Nanobody variants against the cell division protein ZapA

The target was ZapA from Ectothiorhodospiraceae: MSQSSEPVRITIMGKEYHVACPPEERADLFASASLIDERMRELRDGGRVVGAERIAVMVALNLAHEKLECQEELERMKKGGADAPERLHALAERIEQNLGRESDTRPNPETGRPPQS

The starting nanobody, numbered sequentially along its chain, was: QVQLVESGGGLVQAGGSLRLSCAASGFTFSNYPMAWFRRAPGKEREFVAAIIPDGDRTYYTDSVKGRFTISRDHAKNTVSLQMNSLRPEDTAVYYCARAISHFNLDRPEGMDYWGQGTRVTVSA

Here is the predicted structure of the unmutated complex.
């Protein structure tokens, strides 16, 4: 018997988790699980961080740092005024990319990056 | 399989410029800080520059600030080091590295993959 709010199964580092999730939110849940799983596997394969718990904490710290930087940038856009629309679009693109959302057409809509070189 | 391949090293006179490049593959490039380190003969690797995914923010050791510029191209999965106003003391093998953390970017122990290095020689 299937229900609209029935738990969905996600897998992270080979372990299953069941999460109650409305149908509208399931795409985001899967994207989040995939992002975490990918980052954890990549750090595990690098061999400098040993153990699933330590790997998970490192991934969380890195994601938190990215989130805090995004929040700081958003606050600057609120104060900046003149160029906020362009910066906001660039920030939104980086957030979508970090969440692992599918965007297979062309990986770079273009200027997500101000000229650093 | 993670690979980091440096290029662009060579011999140059003091005051000259070189551009190093590092091609990255085998991982999600946009998720990781990247760094350049260098090793002069008889010395340990030392930090030169790093770039992090958070807005491509950059960090430099003091001796290269204003002369070197790190950048990256997310479409080509490359990180570059533009080296201007080169001095004989910049002579070293330069290594590209992937960092495991957005923190402690100036320590070799914070890197889980290294390139083979590219030699830079600056003649007086």

Every structure and binding outcome below was predicted by computation, and none was measured in an experiment.

1. F103H sharply decreased predicted affinity relative to the starting design, which remained the incumbent. In the binder's CDR3, Phe103 had rested against His65 on a target helix. Histidine is smaller and more polar, so the site probably preferred a large hydrophobic ring, although the mutant could not be placed reliably enough to check.

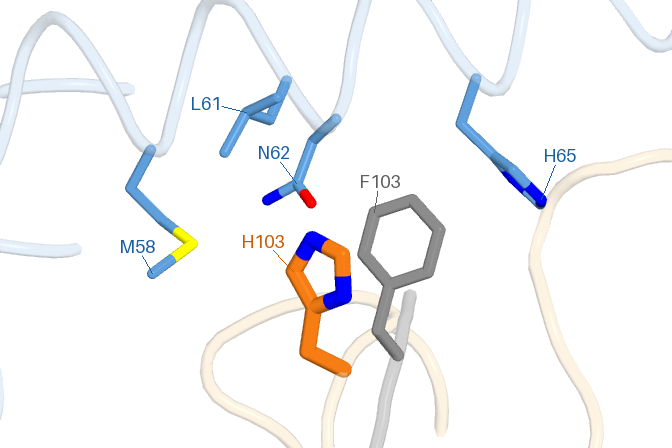
F103H laid onto the incumbent's pose near target Met58, Leu61, Asn62 and His65, with the old side chain gray, the new one orange and target residues blue. These views use one predicted model apiece and draw its polar contacts as dashes; the text counts only contacts that most of the models share.

2. E109R+Y113W caused a large decrease in predicted affinity and was dropped. In CDR3, Glu109 had only grazed target Arg48, while Tyr113 had hydrogen-bonded to the backbone of target Asp45 and lain against Gly46. Arginine may have repelled Arg48, or tryptophan may have fitted poorly, but no dependable pose emerged and the effects could not be separated.

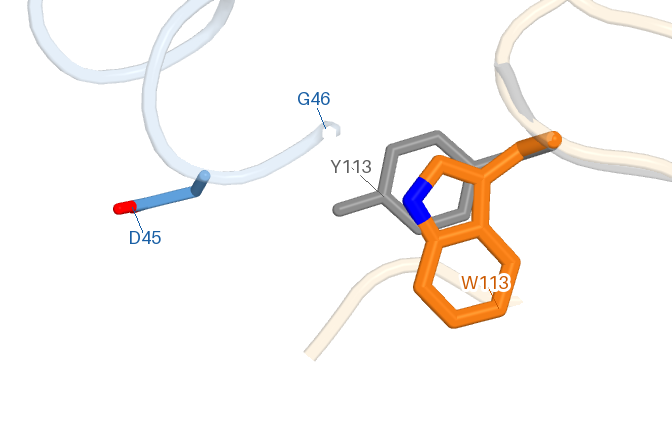
Y113W superimposed on the incumbent's pose beside target Asp45 and Gly46.

3. With H102E, predicted affinity fell steeply, and the incumbent stood. His102 in CDR3 had nestled among target Asn62, His65 and Glu66, hydrogen-bonding to the first through its backbone and to the others through its side chain. An acid next to Glu66 was plausibly costly in this particular background, though the mutant's binding mode was uncertain.

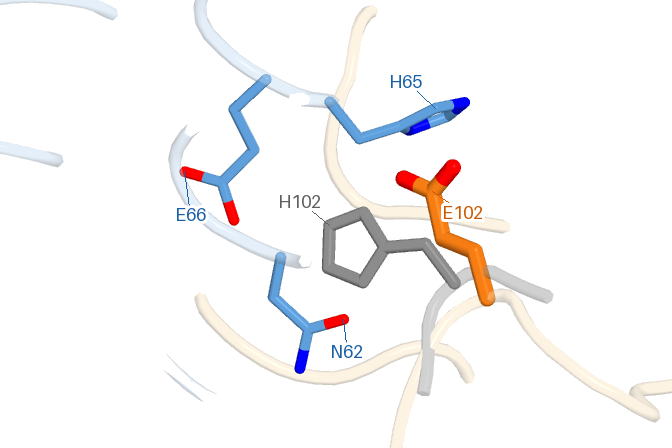
H102E overlaid on the incumbent's pose, with target Asn62, His65 and Glu66.

4. D56P left predicted affinity essentially unchanged and was not kept. Neither residue at this CDR2 position made lasting contact with the target. The binder shifted, bringing its Ile52 against target Glu69 and ending the close approach of its Asp54 to that same acid, but the rearrangement gave no net benefit.

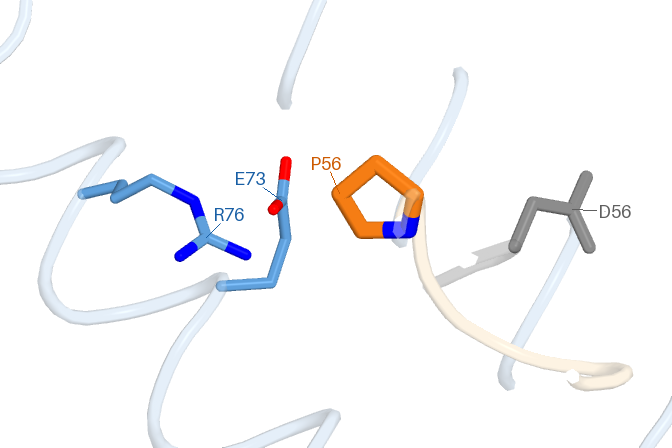
D56P with target Glu73 and Arg76, the old binder laid onto the new pose.

5. Predicted affinity dropped markedly for F27L+S101N, which was discarded. Phe27 in CDR1 had only brushed target Glu42, as Ser101 in CDR3 had brushed target Met58 and Asn62. Such light contacts did not explain the loss, and there was no trustworthy pose to inspect. Altered CDR1 shape and crowding by asparagine were both possible.

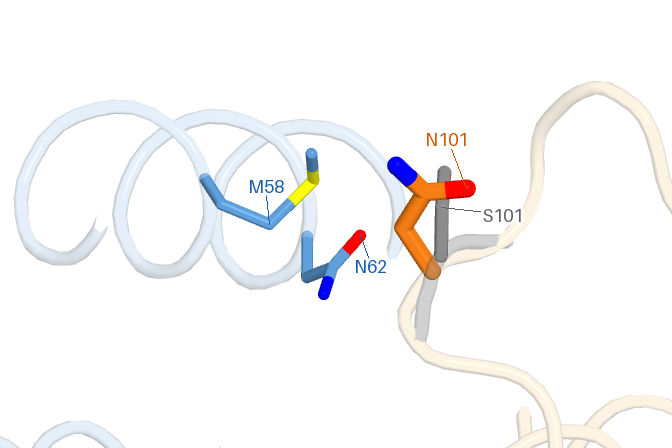
S101N placed on the incumbent's pose near target Met58 and Asn62.

6. R57L greatly decreased predicted affinity, so the arginine stayed. From CDR2, Arg57 had formed a salt bridge with target Glu69 while sitting close to target Arg76. Leucine removed both the attraction and the repulsion, and the mutant found no convincing pose. The positive charge was apparently worth more than it cost.

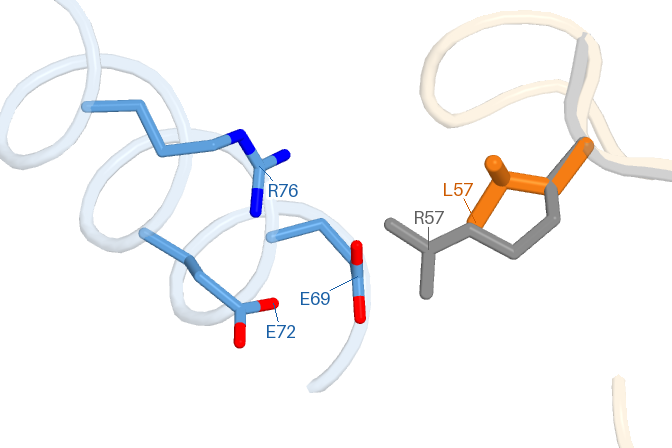
R57L mapped onto the incumbent's pose, with target Glu69, Glu72 and Arg76.

7. For R57K+H102A, predicted affinity was far lower, and neither replacement was retained. Lysine preserved the charge that had paired with target Glu69, though with different geometry. Alanine removed the ring that had engaged target His65 and Glu66. That looked like the more drastic change, but without separate mutants or a reliable structure, either could have been responsible.

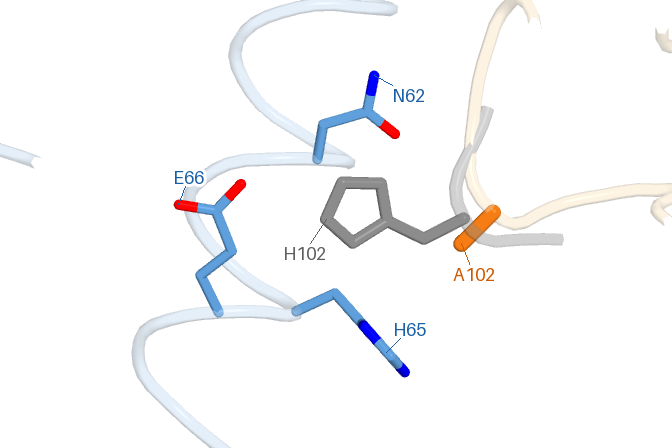
H102A set onto the incumbent's pose beside target Asn62, His65 and Glu66.

8. D112S brought a steep decrease in predicted affinity and was set aside. Asp112 in CDR3 had fitted against target Gly46 and Arg48, where a helix gave way to a loop. The mutant's placement was unresolved, but the smaller, neutral serine presumably sacrificed that fit, and perhaps some general attraction to the arginine.

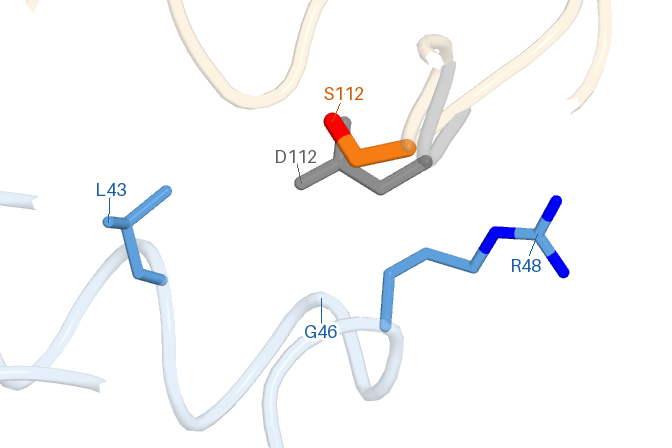
D112S overlaid on the incumbent's pose near target Leu43, Gly46 and Arg48.

9. I100Y+D112E lowered predicted affinity severely, leaving the starting design in place. Ile100 in CDR3 had sat against target Leu43 and Arg48, with its backbone hydrogen-bonded to Asn62. Binder Asp112 had also leaned on Arg48, so enlarging both side chains may have overfilled one small region. No credible pose was available to show which mattered.

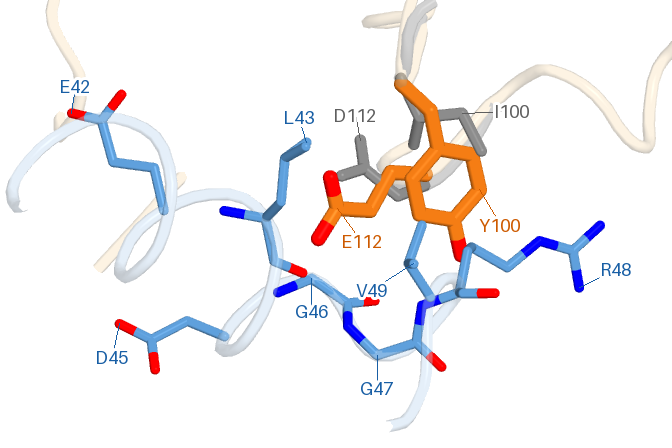
I100Y+D112E laid onto the incumbent's pose, with target residues including Leu43, Gly46, Arg48 and Val49.

10. D56G increased predicted affinity, and this mutant became the incumbent. Position 56 still had no persistent target contact, but the binder moved and its Asp54 no longer pressed against target Glu69. Glycine's flexibility may have let CDR2 settle more comfortably. Relief of charge repulsion was unlikely to be the whole explanation, since proline had removed the same contact without a gain.

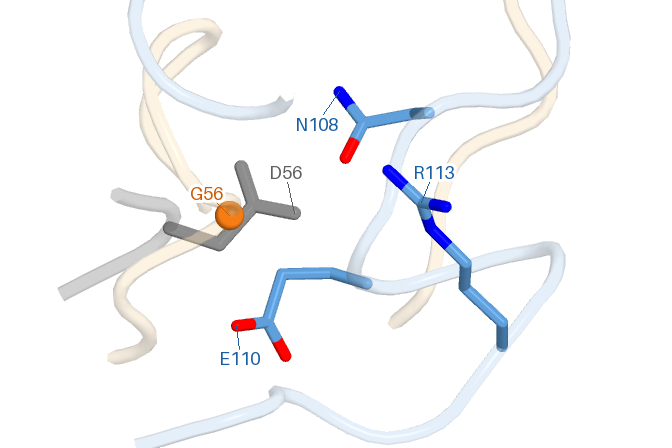
D56G shown with target Asn108, Glu110 and Arg113.

11. R57F, made on the Gly56 incumbent, cut predicted affinity heavily and was rejected. Binder Arg57 had by then been forming salt bridges with target Glu69 and Glu72. Phenylalanine could supply neither, and its complex was poorly defined. Together with the leucine result, this suggested that hydrophobic bulk could not substitute for charge opposite this acidic stretch of helix.

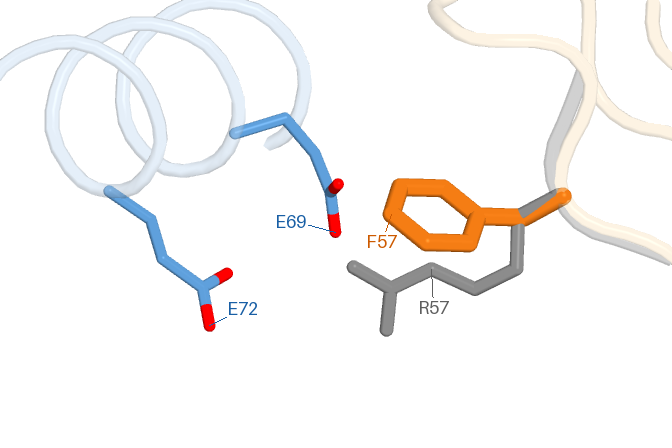
R57F superimposed on the incumbent's pose next to target Glu69 and Glu72.

12. With D54S, predicted affinity rose, and the replacement was carried forward. Asp54 in CDR2 had only skimmed target Arg94 and Asn98, whereas Ser54 hydrogen-bonded to target Glu69 in a shifted pose. Binder Arg57 lost its salt bridge to Glu69, and binder Tyr59 came against target Arg113, Pro114 and Pro115. A neutral hydroxyl likely suited Glu69 better than another acid, though the new packing may also have helped.

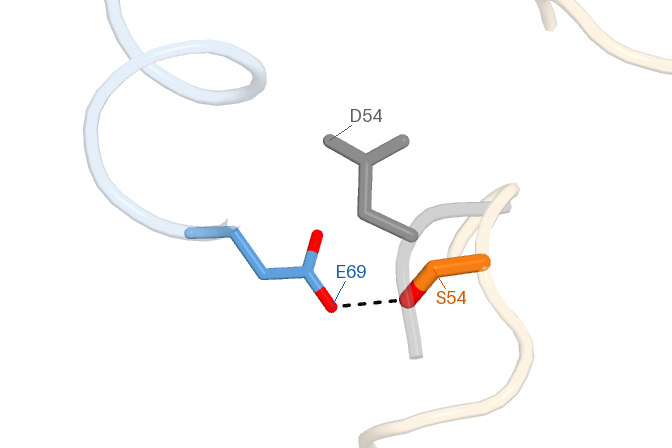
D54S beside target Glu69, the old binder overlaid on the new pose.

13. Y32F+G110R raised predicted affinity and took over as the incumbent. In CDR1, Phe32 kept the ring contact with target Glu42 but gave up tyrosine's hydrogen bond, while binder Asn31 gained one to Glu42 as the pose adjusted. In CDR3, Arg110 lightly touched target Met58, where glycine had made no stable contact. The hydroxyl seemed dispensable here, but neither replacement could be credited alone.

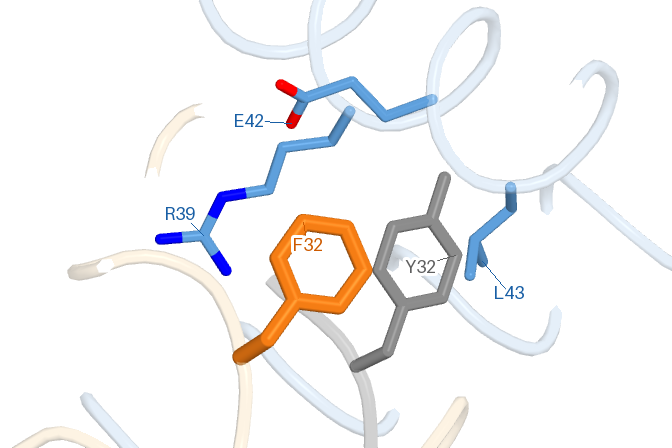
Y32F with target Arg39, Glu42 and Leu43.

14. N31D+F103L produced a large drop in predicted affinity and was not adopted. Binder Asp31 gained a salt bridge to target Arg39, but lost asparagine's hydrogen bond to Glu42 and put a negative charge near it. Binder Phe103 had lain against target Leu61 and His65, whereas leucine made only glancing contacts. The pose shifted, with binder Asn104 and Asp106 reaching target Pro115 and Pro114, while binder His102 lost its hydrogen bonds to Asn62 and His65. A loosened CDR3 would agree with the F103H result, although Asp31 may have contributed.

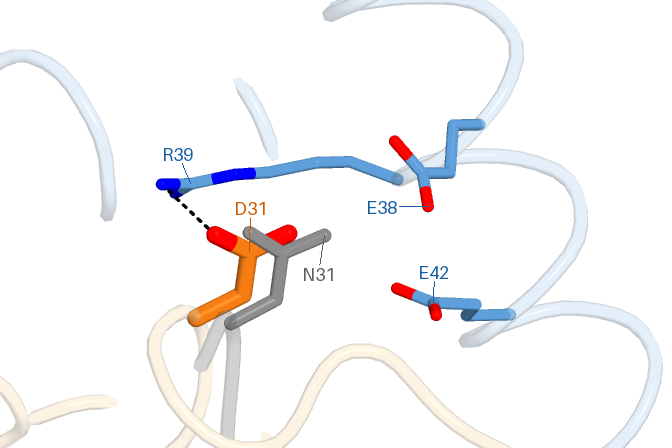
N31D among target Glu38, Arg39 and Glu42.

15. P33A+H102E increased predicted affinity, and both replacements were kept. Position 33 in CDR1 made no sustained target contact before or after. Binder Glu102 preserved histidine's packing and its hydrogen bonds to target Asn62 and His65, despite lying near Glu66. In the shifted pose, binder Thr28, Pro53 and Arg57 settled against target Glu38, Glu66 and Glu69, respectively, while hydrogen bonds from binder Asn31 to Arg39 and from the Glu109 backbone to Arg48 disappeared. H102E alone had fared very badly in the starting design, so Ala33, the replacements already adopted, or both probably changed how glutamate was accommodated.

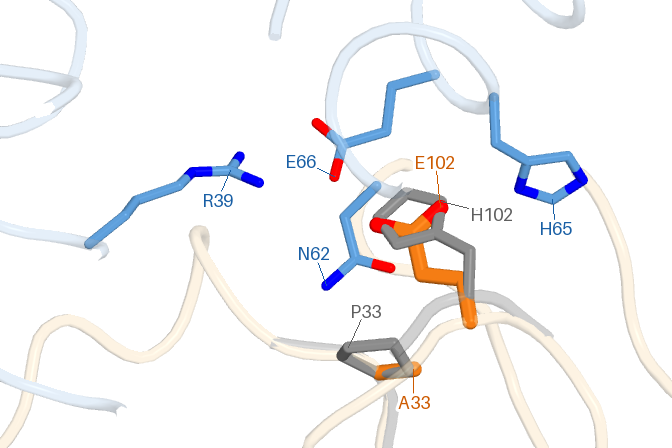
P33A+H102E with target Arg39, Asn62, His65 and Glu66, the old binder laid onto the new pose.

The best design overall carried Y32F+P33A+D54S+D56G+H102E+G110R and had far higher predicted affinity than the start, with a confidently modelled interface. Its sequence was: QVQLVESGGGLVQAGGSLRLSCAASGFTFSNFAMAWFRRAPGKEREFVAAIIPSGGRTYYTDSVKGRFTISRDHAKNTVSLQMNSLRPEDTAVYYCARAISEFNLDRPERMDYWGQGTRVTVSA

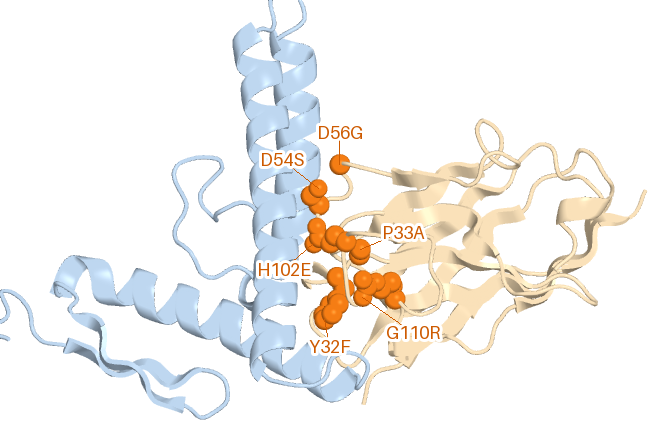
The whole final complex, with the target pale blue, the binder pale orange and the side chains that differ from the start as orange spheres.

Taken together, the predictions favored a CDR3 that spanned the target's Leu43 to Val49 segment and the helical face from Met58 to Glu66. Binder Ile100, Asp112 and Tyr113 covered the former, supplying an aliphatic side chain, a short acid and a hydrogen-bonding ring. On the latter, position 103 did best as phenylalanine against Leu61 and His65. Position 102 suited a polar residue able to hydrogen-bond to His65, with glutamate succeeding only alongside the other replacements.

In CDR2, the predictions favored Arg57 and a neutral Ser54 opposite target Glu72 and Glu69, with glycine at the non-contacting position 56. In CDR1, uncharged Thr28 and Asn31 hydrogen-bonded to target Glu38 and Glu42, supported by an aromatic ring at 32.

The clearest things to avoid for predicted affinity were hydrophobic residues at binder position 57, histidine at 103 and serine at 112. Larger side chains at 100, 101, 112 and 113, arginine at 109, leucine at 27 or 103 and aspartate at 31 were also suspect, but each was tested only as half of a pair.